# Editing a minibinder against a HigA family antitoxin

The target is a HigA family addiction module antitoxin from Alphaproteobacteria, or possibly one domain of it. Its binding site is a largely hydrophobic surface formed by several helices and loops, including the N-terminal segment.

Target sequence: MNLPKTEIARRLGISRQTLYDLIEERQPVTPAMALRLGRLFGNAPEFWANLQRDLDLRTLEVRMASELAAIESIAA

Starting minibinder, 93 residues: SLTKELIEILKKLYKVQAEEDKNEETLIKAKNLEKAIDALYEESEELDEEESISYLQFKILMRLVKASIKVEIKILEQALEEEEKKKKKKKKQ

Here is the predicted structure of the unmutated complex.
Amino acid sequence: MNLPKTEIARRLGISRQTLYDLIEERQPVTPAMALRLGRLFGNAPEFWANLQRDLDLRTLEVRMASELAAIESIAA
Amino acid sequence: SLTKELIEILKKLYKVQAEEDKNEETLIKAKNLEKAIDALYEESEELDEEESISYLQFKILMRLVKASIKVEIKILEQALEEEEKKKKKKKKQ
Repeated sequence: MNLPKTEIARRLGISRQTLYDLIEERQPVTPAMALRLGRLFGNAPEFWANLQRDLDLRTLEVRMASELAAIESIAA
Repeated sequence: SLTKELIEILKKLYKVQAEEDKNEETLIKAKNLEKAIDALYEESEELDEEESISYLQFKILMRLVKASIKVEIKILEQALEEEEKKKKKKKKQ
């Protein structure tokens, strides 16, 4: 199915700029966006939300490495 | 299809992420995934289907998977660098 980006954005209920930002990695796939994408593409919203969640956690794992290393685990 | 190939890359990334040993072999696997997704991206740029719904789905998925591979490589590189620092510290003692 082929649709112009203006029509895709309209069906998602977002602006064209928001759609471009999503494609260009300038905006995360929020839970709200995961619901919209799941509706549009016909897949589970969790597919999108989990990918973004995993990316966010591992990105923060890198950024917060020193802070996390300073926390002593109780599970030892 | 391009989306199927991308999903296969994602499955391999999950295996790399689950690896307990952050070693050179695992880093090589992650770098091979980066090469695979870059090749897939170049293939997708030759398609005349930019208005396709399935191509949009592929582009959003590609973005997420590529970013995840890059972060995973960074995690593995940092772990190997930390091991190198420990080896140098022991030699100075």

Nothing here was measured: the structures were computed, and every binding outcome was inferred from them.

In the starting design, the binder's third helix lay across target residues Phe41, Trp48 and Leu51 and continued toward Arg58 and Val62. The loop before it paired with the target's N-terminal backbone, and the binder's first helix touched target Leu51. Each mutant was made from, and compared with, the running best, initially the starting design.

## 1. Binder position 75

Aspartate in place of Ile75 was predicted to weaken binding greatly. The isoleucine, on the third helix, had rested against target Arg58 and Val62. Aspartate still touched Val62 and formed a salt bridge with Arg58, but binder Leu10 lost target Leu51, and binder Leu64 lost target Val29 and Trp48. The charge pair apparently could not replace a nonpolar side chain.

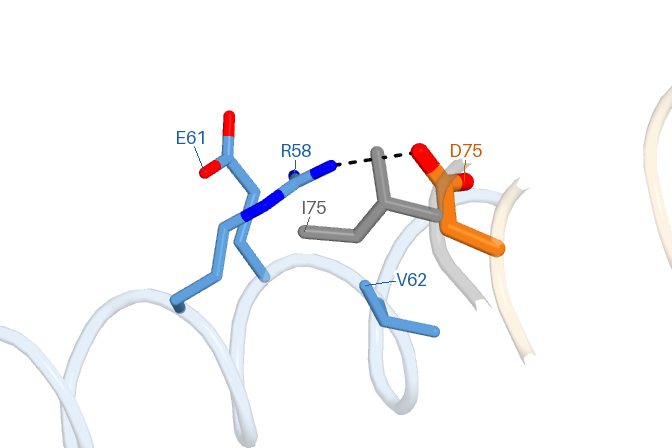
Aspartate (orange) in place of Ile75 (gray), with target Arg58, Glu61 and Val62 (blue). Each close-up shows one of several predicted models, with close polar atoms joined by dashes; some don't hold up in repeat predictions, and the text doesn't count them.

## 2. Binder position 17

With aspartate in place of Gln17, computed binding fell sharply. This first-helix glutamine had only grazed target Arg58, and the mutant could not be placed reliably on the target. So small a contact does not explain the loss, though aspartate's poor fit in helices may have contributed.

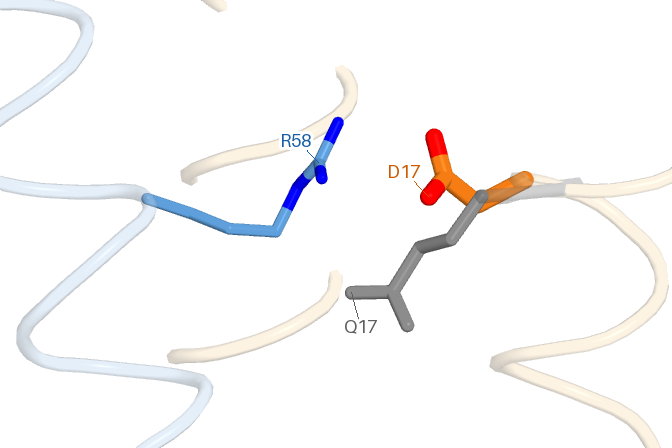
Aspartate in place of Gln17, overlaid on the earlier design's pose, with target Arg58.

## 3. Binder position 75

Valine in place of Ile75 lowered computed binding. One carbon smaller, it kept the contact with target Arg58 but no longer reached Val62, and neighboring binder Lys74 lost that target residue too. Being nonpolar seemed insufficient here without enough reach.

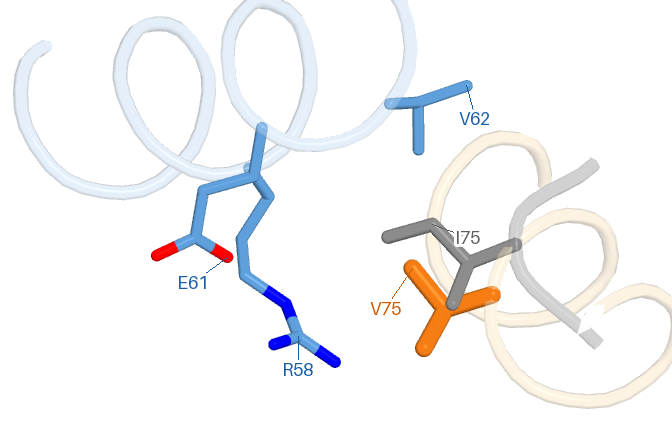
Valine in place of Ile75, with target Arg58, Glu61 and Val62.

## 4. Binder position 75

Glutamate in place of Ile75 was predicted to weaken binding severely. Where isoleucine had covered target Arg58 and Val62, the mutant's placement was too uncertain to assign contacts. Both acids had now fared badly, suggesting that the arginine served this position mainly as a packing surface.

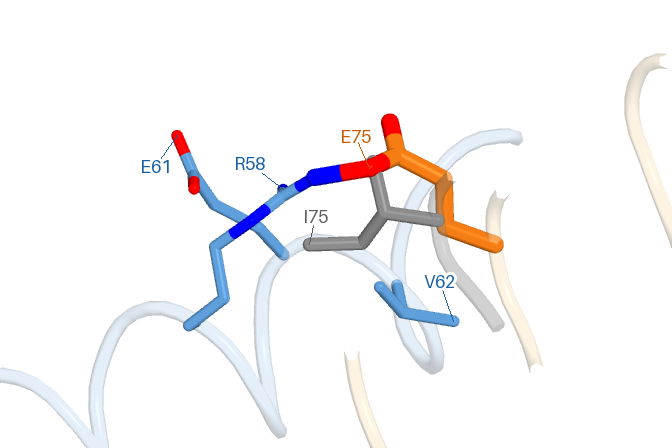
Glutamate in place of Ile75, with target Arg58, Glu61 and Val62.

## 5. Binder position 60

Glutamine in place of Ile60 sent computed binding far down. The isoleucine had projected from the third helix among target Leu22, Leu37 and Trp48, and the mutant gave no dependable bound arrangement. Burying a polar amide among those hydrophobic groups was probably too costly.

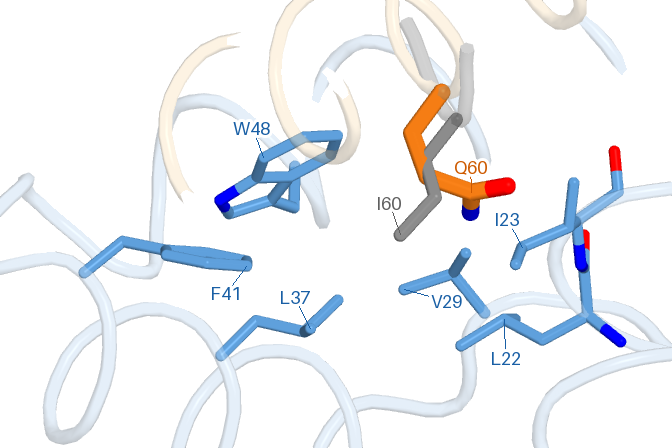
Glutamine in place of Ile60, with target residues including Leu22, Leu37 and Trp48.

## 6. Binder position 74

Aspartate in place of Lys74 left computed binding about the same. The third-helix lysine had leaned on target Val62, whereas aspartate made no lasting contact, so that interaction appeared dispensable. The edit was not kept.

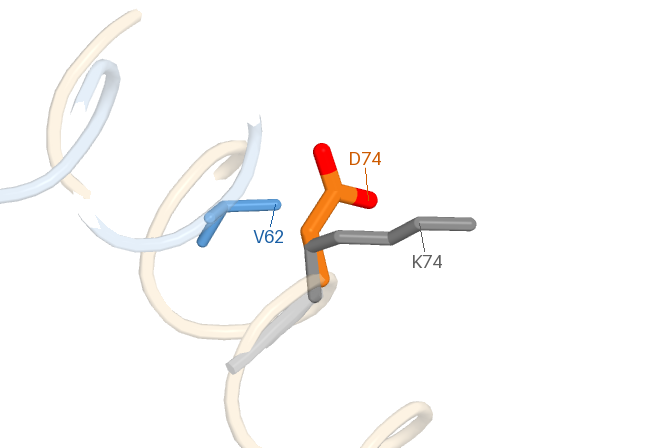
Aspartate in place of Lys74, with target Val62.

## 7. Binder position 92

Asparagine in place of Lys92 made no appreciable difference to predicted binding. At the far end of the third helix, neither side chain engaged the target consistently.

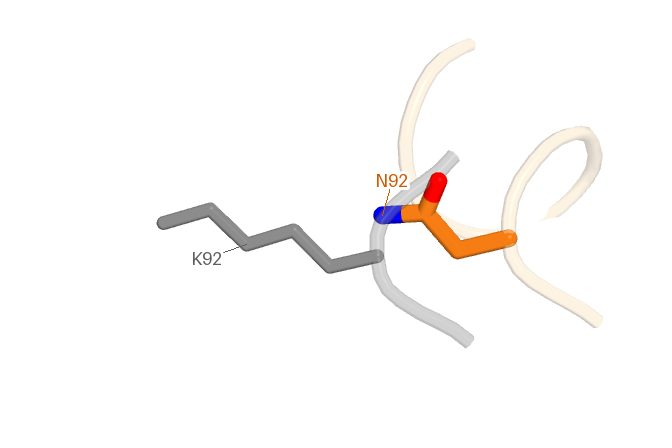
Asparagine in place of Lys92, with the old binder overlaid on the new pose and no target residue near enough to draw.

## 8. Binder position 50

With tryptophan in place of Glu50, computed binding held steady. This loop glutamate had no persistent partner, and tryptophan only brushed target Lys5. The large ring presumably buried too little surface to matter.

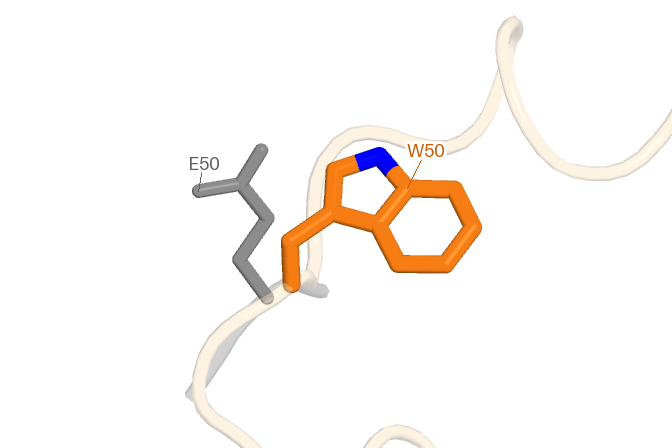
Tryptophan in place of Glu50, with no target residue near enough to draw.

## 9. Binder position 61

Lysine in place of Leu61 was predicted to weaken binding greatly. Both side chains lay against target Phe47 and Trp48, but lysine brought a charge to that hydrophobic patch. Along the same helix, binder Ile53, Leu56 and Ile60 lost target Leu3, Phe41 and Leu37, respectively. A new hydrogen bond from binder Gln57 to target Asn43 evidently did not compensate, and the starting design remained the running best.

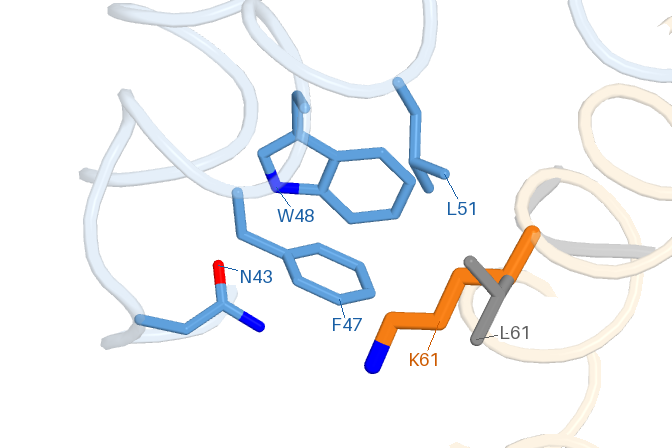
Lysine in place of Leu61, with target Asn43, Phe47, Trp48 and Leu51.

## 10. Binder position 75

Phenylalanine in place of Ile75 was predicted to strengthen binding, and this mutant became the running best. The ring kept target Arg58 and Val62 and also reached Glu61, while binder Gln78 came to rest on target Val62. Elsewhere, binder Ile53 traded target Leu3 for Leu40, and binder Lys22 approached the similarly charged target Arg58. Together with the valine and acid results, this suggested a preference for a large nonpolar side chain.

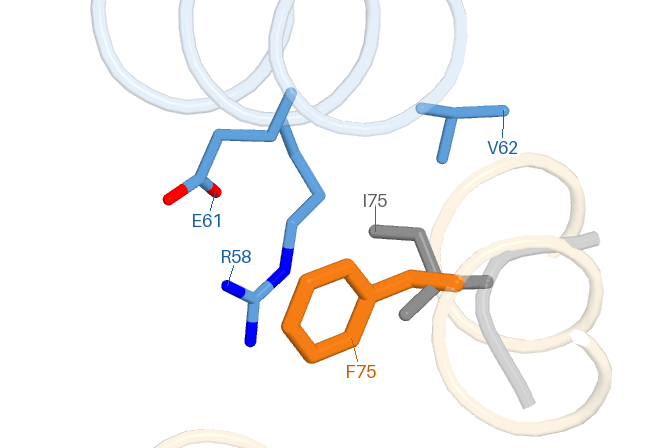
Phenylalanine in place of Ile75, with target Arg58, Glu61 and Val62.

## 11. Binder position 60

Leucine in place of Ile60 left predicted binding essentially unchanged and was not kept. It touched the same target residues, Leu22, Leu37 and Trp48. Given the glutamine result, hydrophobic character seemed to matter more here than the position of the branch.

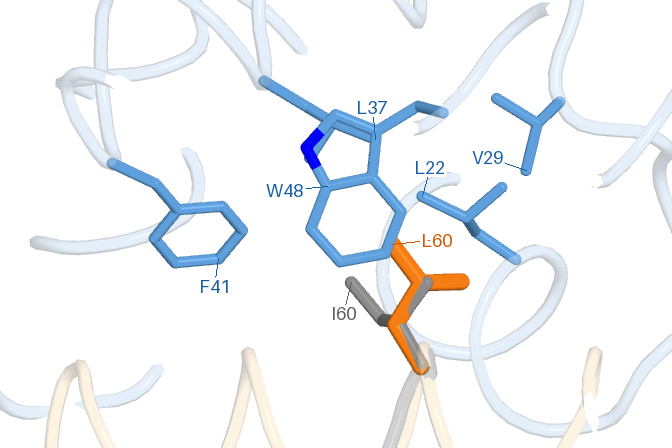
Leucine in place of Ile60, with target residues including Leu22, Leu37 and Trp48.

## 12. Binder position 57

Glutamate in place of Gln57 kept computed binding level. Similar in shape, it preserved this third-helix position's packing against target Phe41 and Trp48 and added a hydrogen bond to Asn43. Binder Ile53 also switched from target Leu40 back to Leu3. The cost of drawing a charge partly out of water may have offset the new bond, and glutamine stayed.

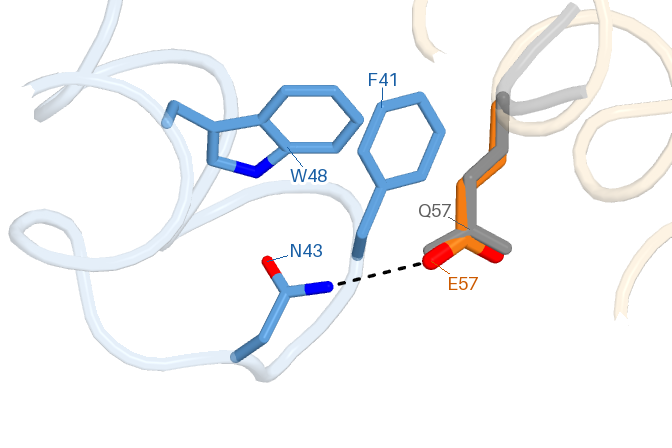
Glutamate in place of Gln57, with target Phe41, Asn43 and Trp48.

## 13. Binder position 53

With valine in place of Ile53, computed binding went up, and the edit joined Phe75 in the running best. At the start of the third helix, valine kept the backbone hydrogen bond to target Met1 and the packing against Met1 and Phe41, while exchanging Leu40 for Leu3. Binder Glu50 gained a backbone hydrogen bond to target Lys5. The smaller side chain may have let the target's N-terminal segment settle more snugly.

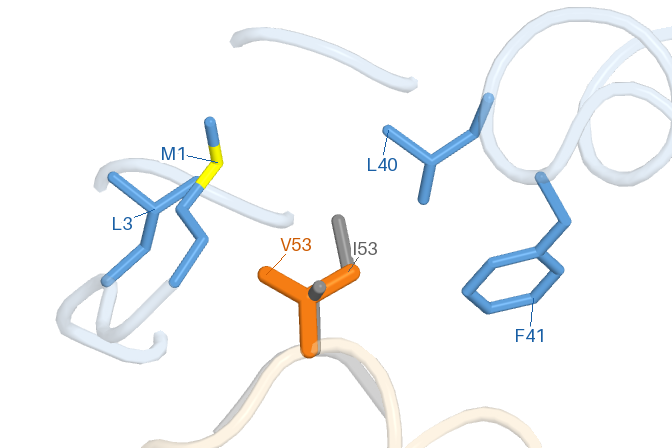
Valine in place of Ile53, with target Met1, Leu3, Leu40 and Phe41.

## 14. Binder position 51

Aspartate in place of Glu51 had little effect on predicted binding and was not carried forward. The shorter loop residue lost target Pro4 but retained its packing and backbone hydrogen bond with Leu3. A bond between backbones needs no particular side chain, which may explain the tolerance.

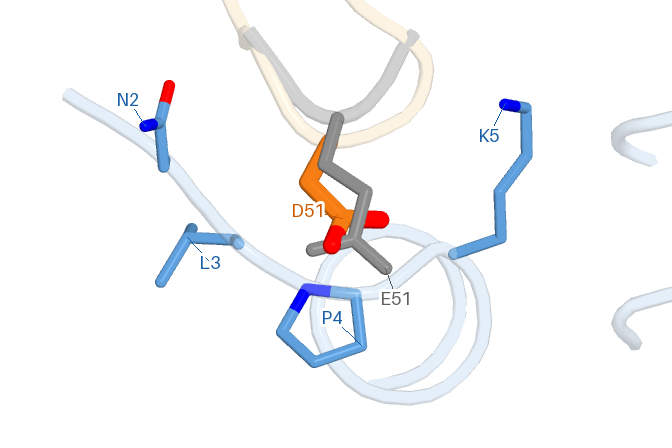
Aspartate in place of Glu51, with target Asn2, Leu3, Pro4 and Lys5.

## 15. Binder position 57

Threonine in place of Gln57 brought computed binding steeply down. It still touched target Phe41 and Trp48, but binder Glu50 lost its bond to target Lys5, and binder Val53 and Ile60 lost packing against target Met1 and Leu37, respectively. Binder Arg63 gained a hydrogen bond to the backbone of target Ile23 and a salt bridge with Glu24. Unlike glutamine or glutamate, threonine is short and branches near the backbone, which may have changed how the helix sat.

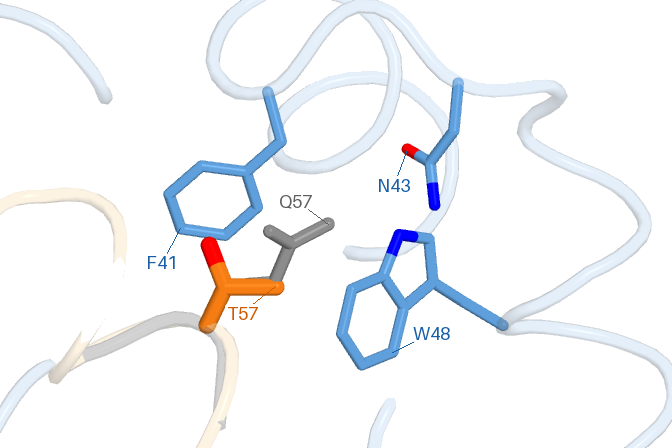
Threonine in place of Gln57, with target Phe41, Asn43 and Trp48.

## 16. Binder position 64

Phenylalanine in place of Leu64 was predicted to leave binding about the same. This third-helix position kept target Val29 and Leu51, lost Trp48, and gained Gln52 and Leu55, while binder Ile60 moved from target Leu37 to Phe41. Gains and losses seemed to cancel, and leucine was retained.

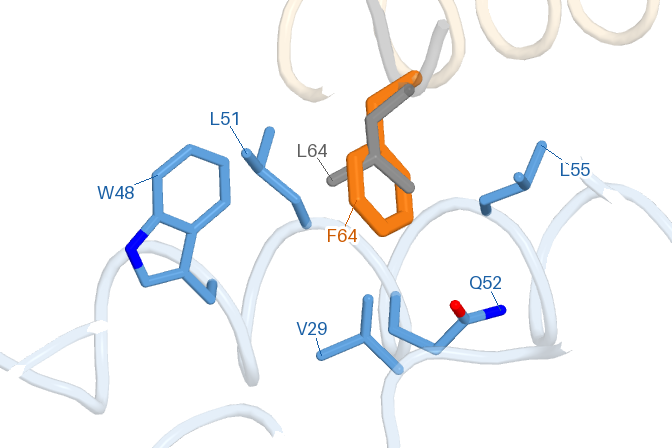
Phenylalanine in place of Leu64, with target Val29, Trp48, Leu51, Gln52 and Leu55.

## 17. Binder position 57

Glutamate in place of Gln57, now alongside binder Val53, again left computed binding level. It kept target Phe41 and Trp48 and formed the hydrogen bond to Asn43. Binder Glu50 added a salt bridge with target Lys5, and binder Ile60 reached target Phe41. The extra contacts brought no clear predicted benefit, and the edit was dropped.

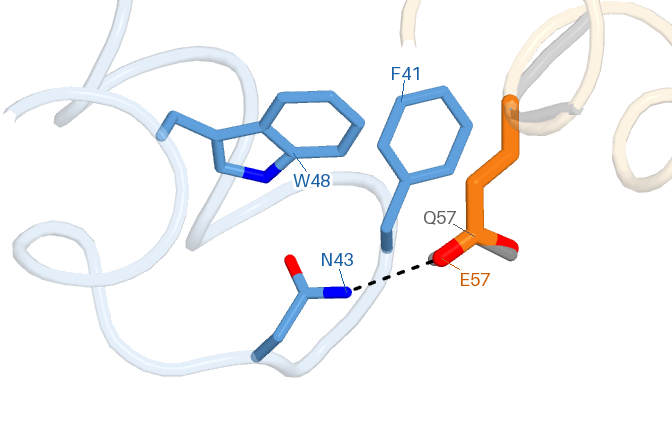
Glutamate in place of Gln57, beside target Phe41, Asn43 and Trp48.

## 18. Binder position 17

With lysine in place of Gln17, predicted binding hardly moved, so the running best stood. Where glutamine had skimmed target Arg58, lysine put another positive charge nearby. Binder Tyr14 gained packing and a hydrogen bond with target Asp54, possibly offsetting the repulsion. Simple charge pairing explained neither this result nor the earlier one with aspartate.

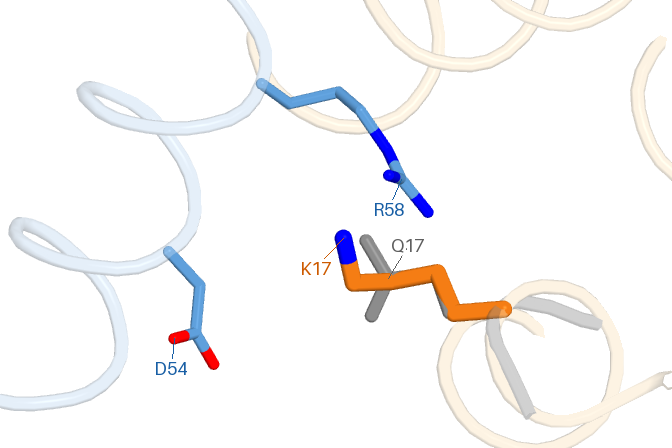
Lysine in place of Gln17, with target Asp54 and Arg58.

## 19. Binder position 14

Phenylalanine in place of Tyr14 was predicted to weaken binding and was not kept. The first-helix tyrosine had made only glancing contact with target Leu51. Without its hydroxyl, the ring packed against that leucine, but binder Glu50 lost its backbone hydrogen bond to target Lys5. The local contacts do not explain the decline.

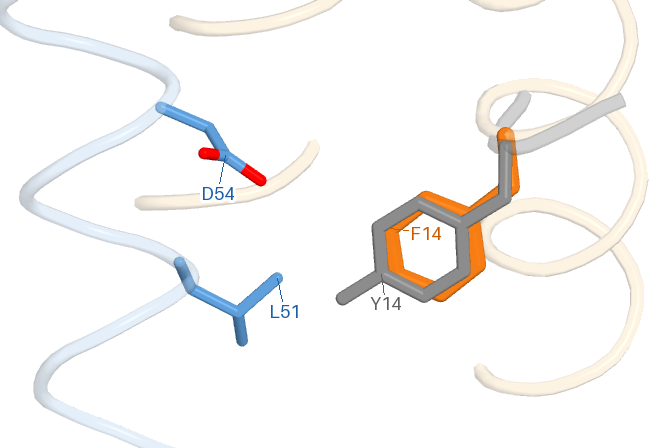
Phenylalanine in place of Tyr14, with target Leu51 and Asp54.

## The final design and what the target favors

The overall best carried valine in place of Ile53 and phenylalanine in place of Ile75. It was predicted to bind more strongly than the starting design, with a confidently modelled interface.

Final sequence: SLTKELIEILKKLYKVQAEEDKNEETLIKAKNLEKAIDALYEESEELDEEESVSYLQFKILMRLVKASIKVEIKFLEQALEEEEKKKKKKKKQ

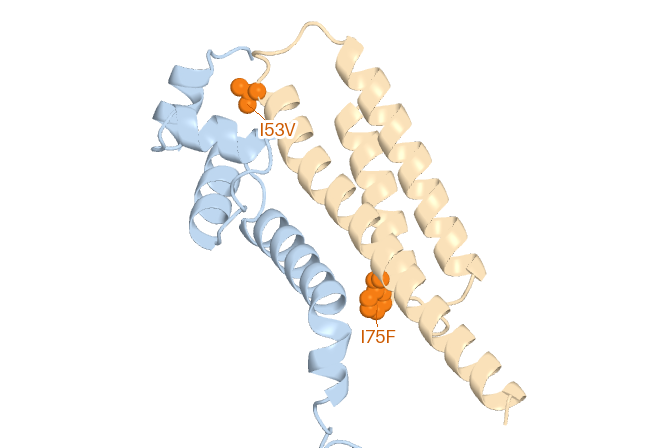
The final complex, with the target pale blue, the binder pale orange, and binder Val53 and Phe75 as orange spheres.

The predictions favor a hydrophobic face on the binder's third helix, where Val53, Leu56, Ile60, Leu61 and Leu64 cover the surface around target Phe41 and Trp48. Valine is preferred to isoleucine at binder position 53, while leucine is tolerated at 60 and phenylalanine at 64. Position 57 suits the longer, polar glutamine or glutamate. Position 75 does best with a large nonpolar ring spanning target Arg58, Glu61 and Val62.

Polar contacts border this face in the model. Binder positions 51 and 53 pair with the target's N-terminal backbone, binder Arg63 bonds to the backbone of target Leu22 and Gln27, and binder Glu72 forms a salt bridge with target Arg58, although neither Arg63 nor Glu72 was edited.

On the binder, the predictions argue against glutamine at 60, lysine at 61, threonine at 57, valine at 75 and removing the hydroxyl of Tyr14. They also disfavor aspartate at 17 and either acid at 75, however inviting the charge on target Arg58 may look.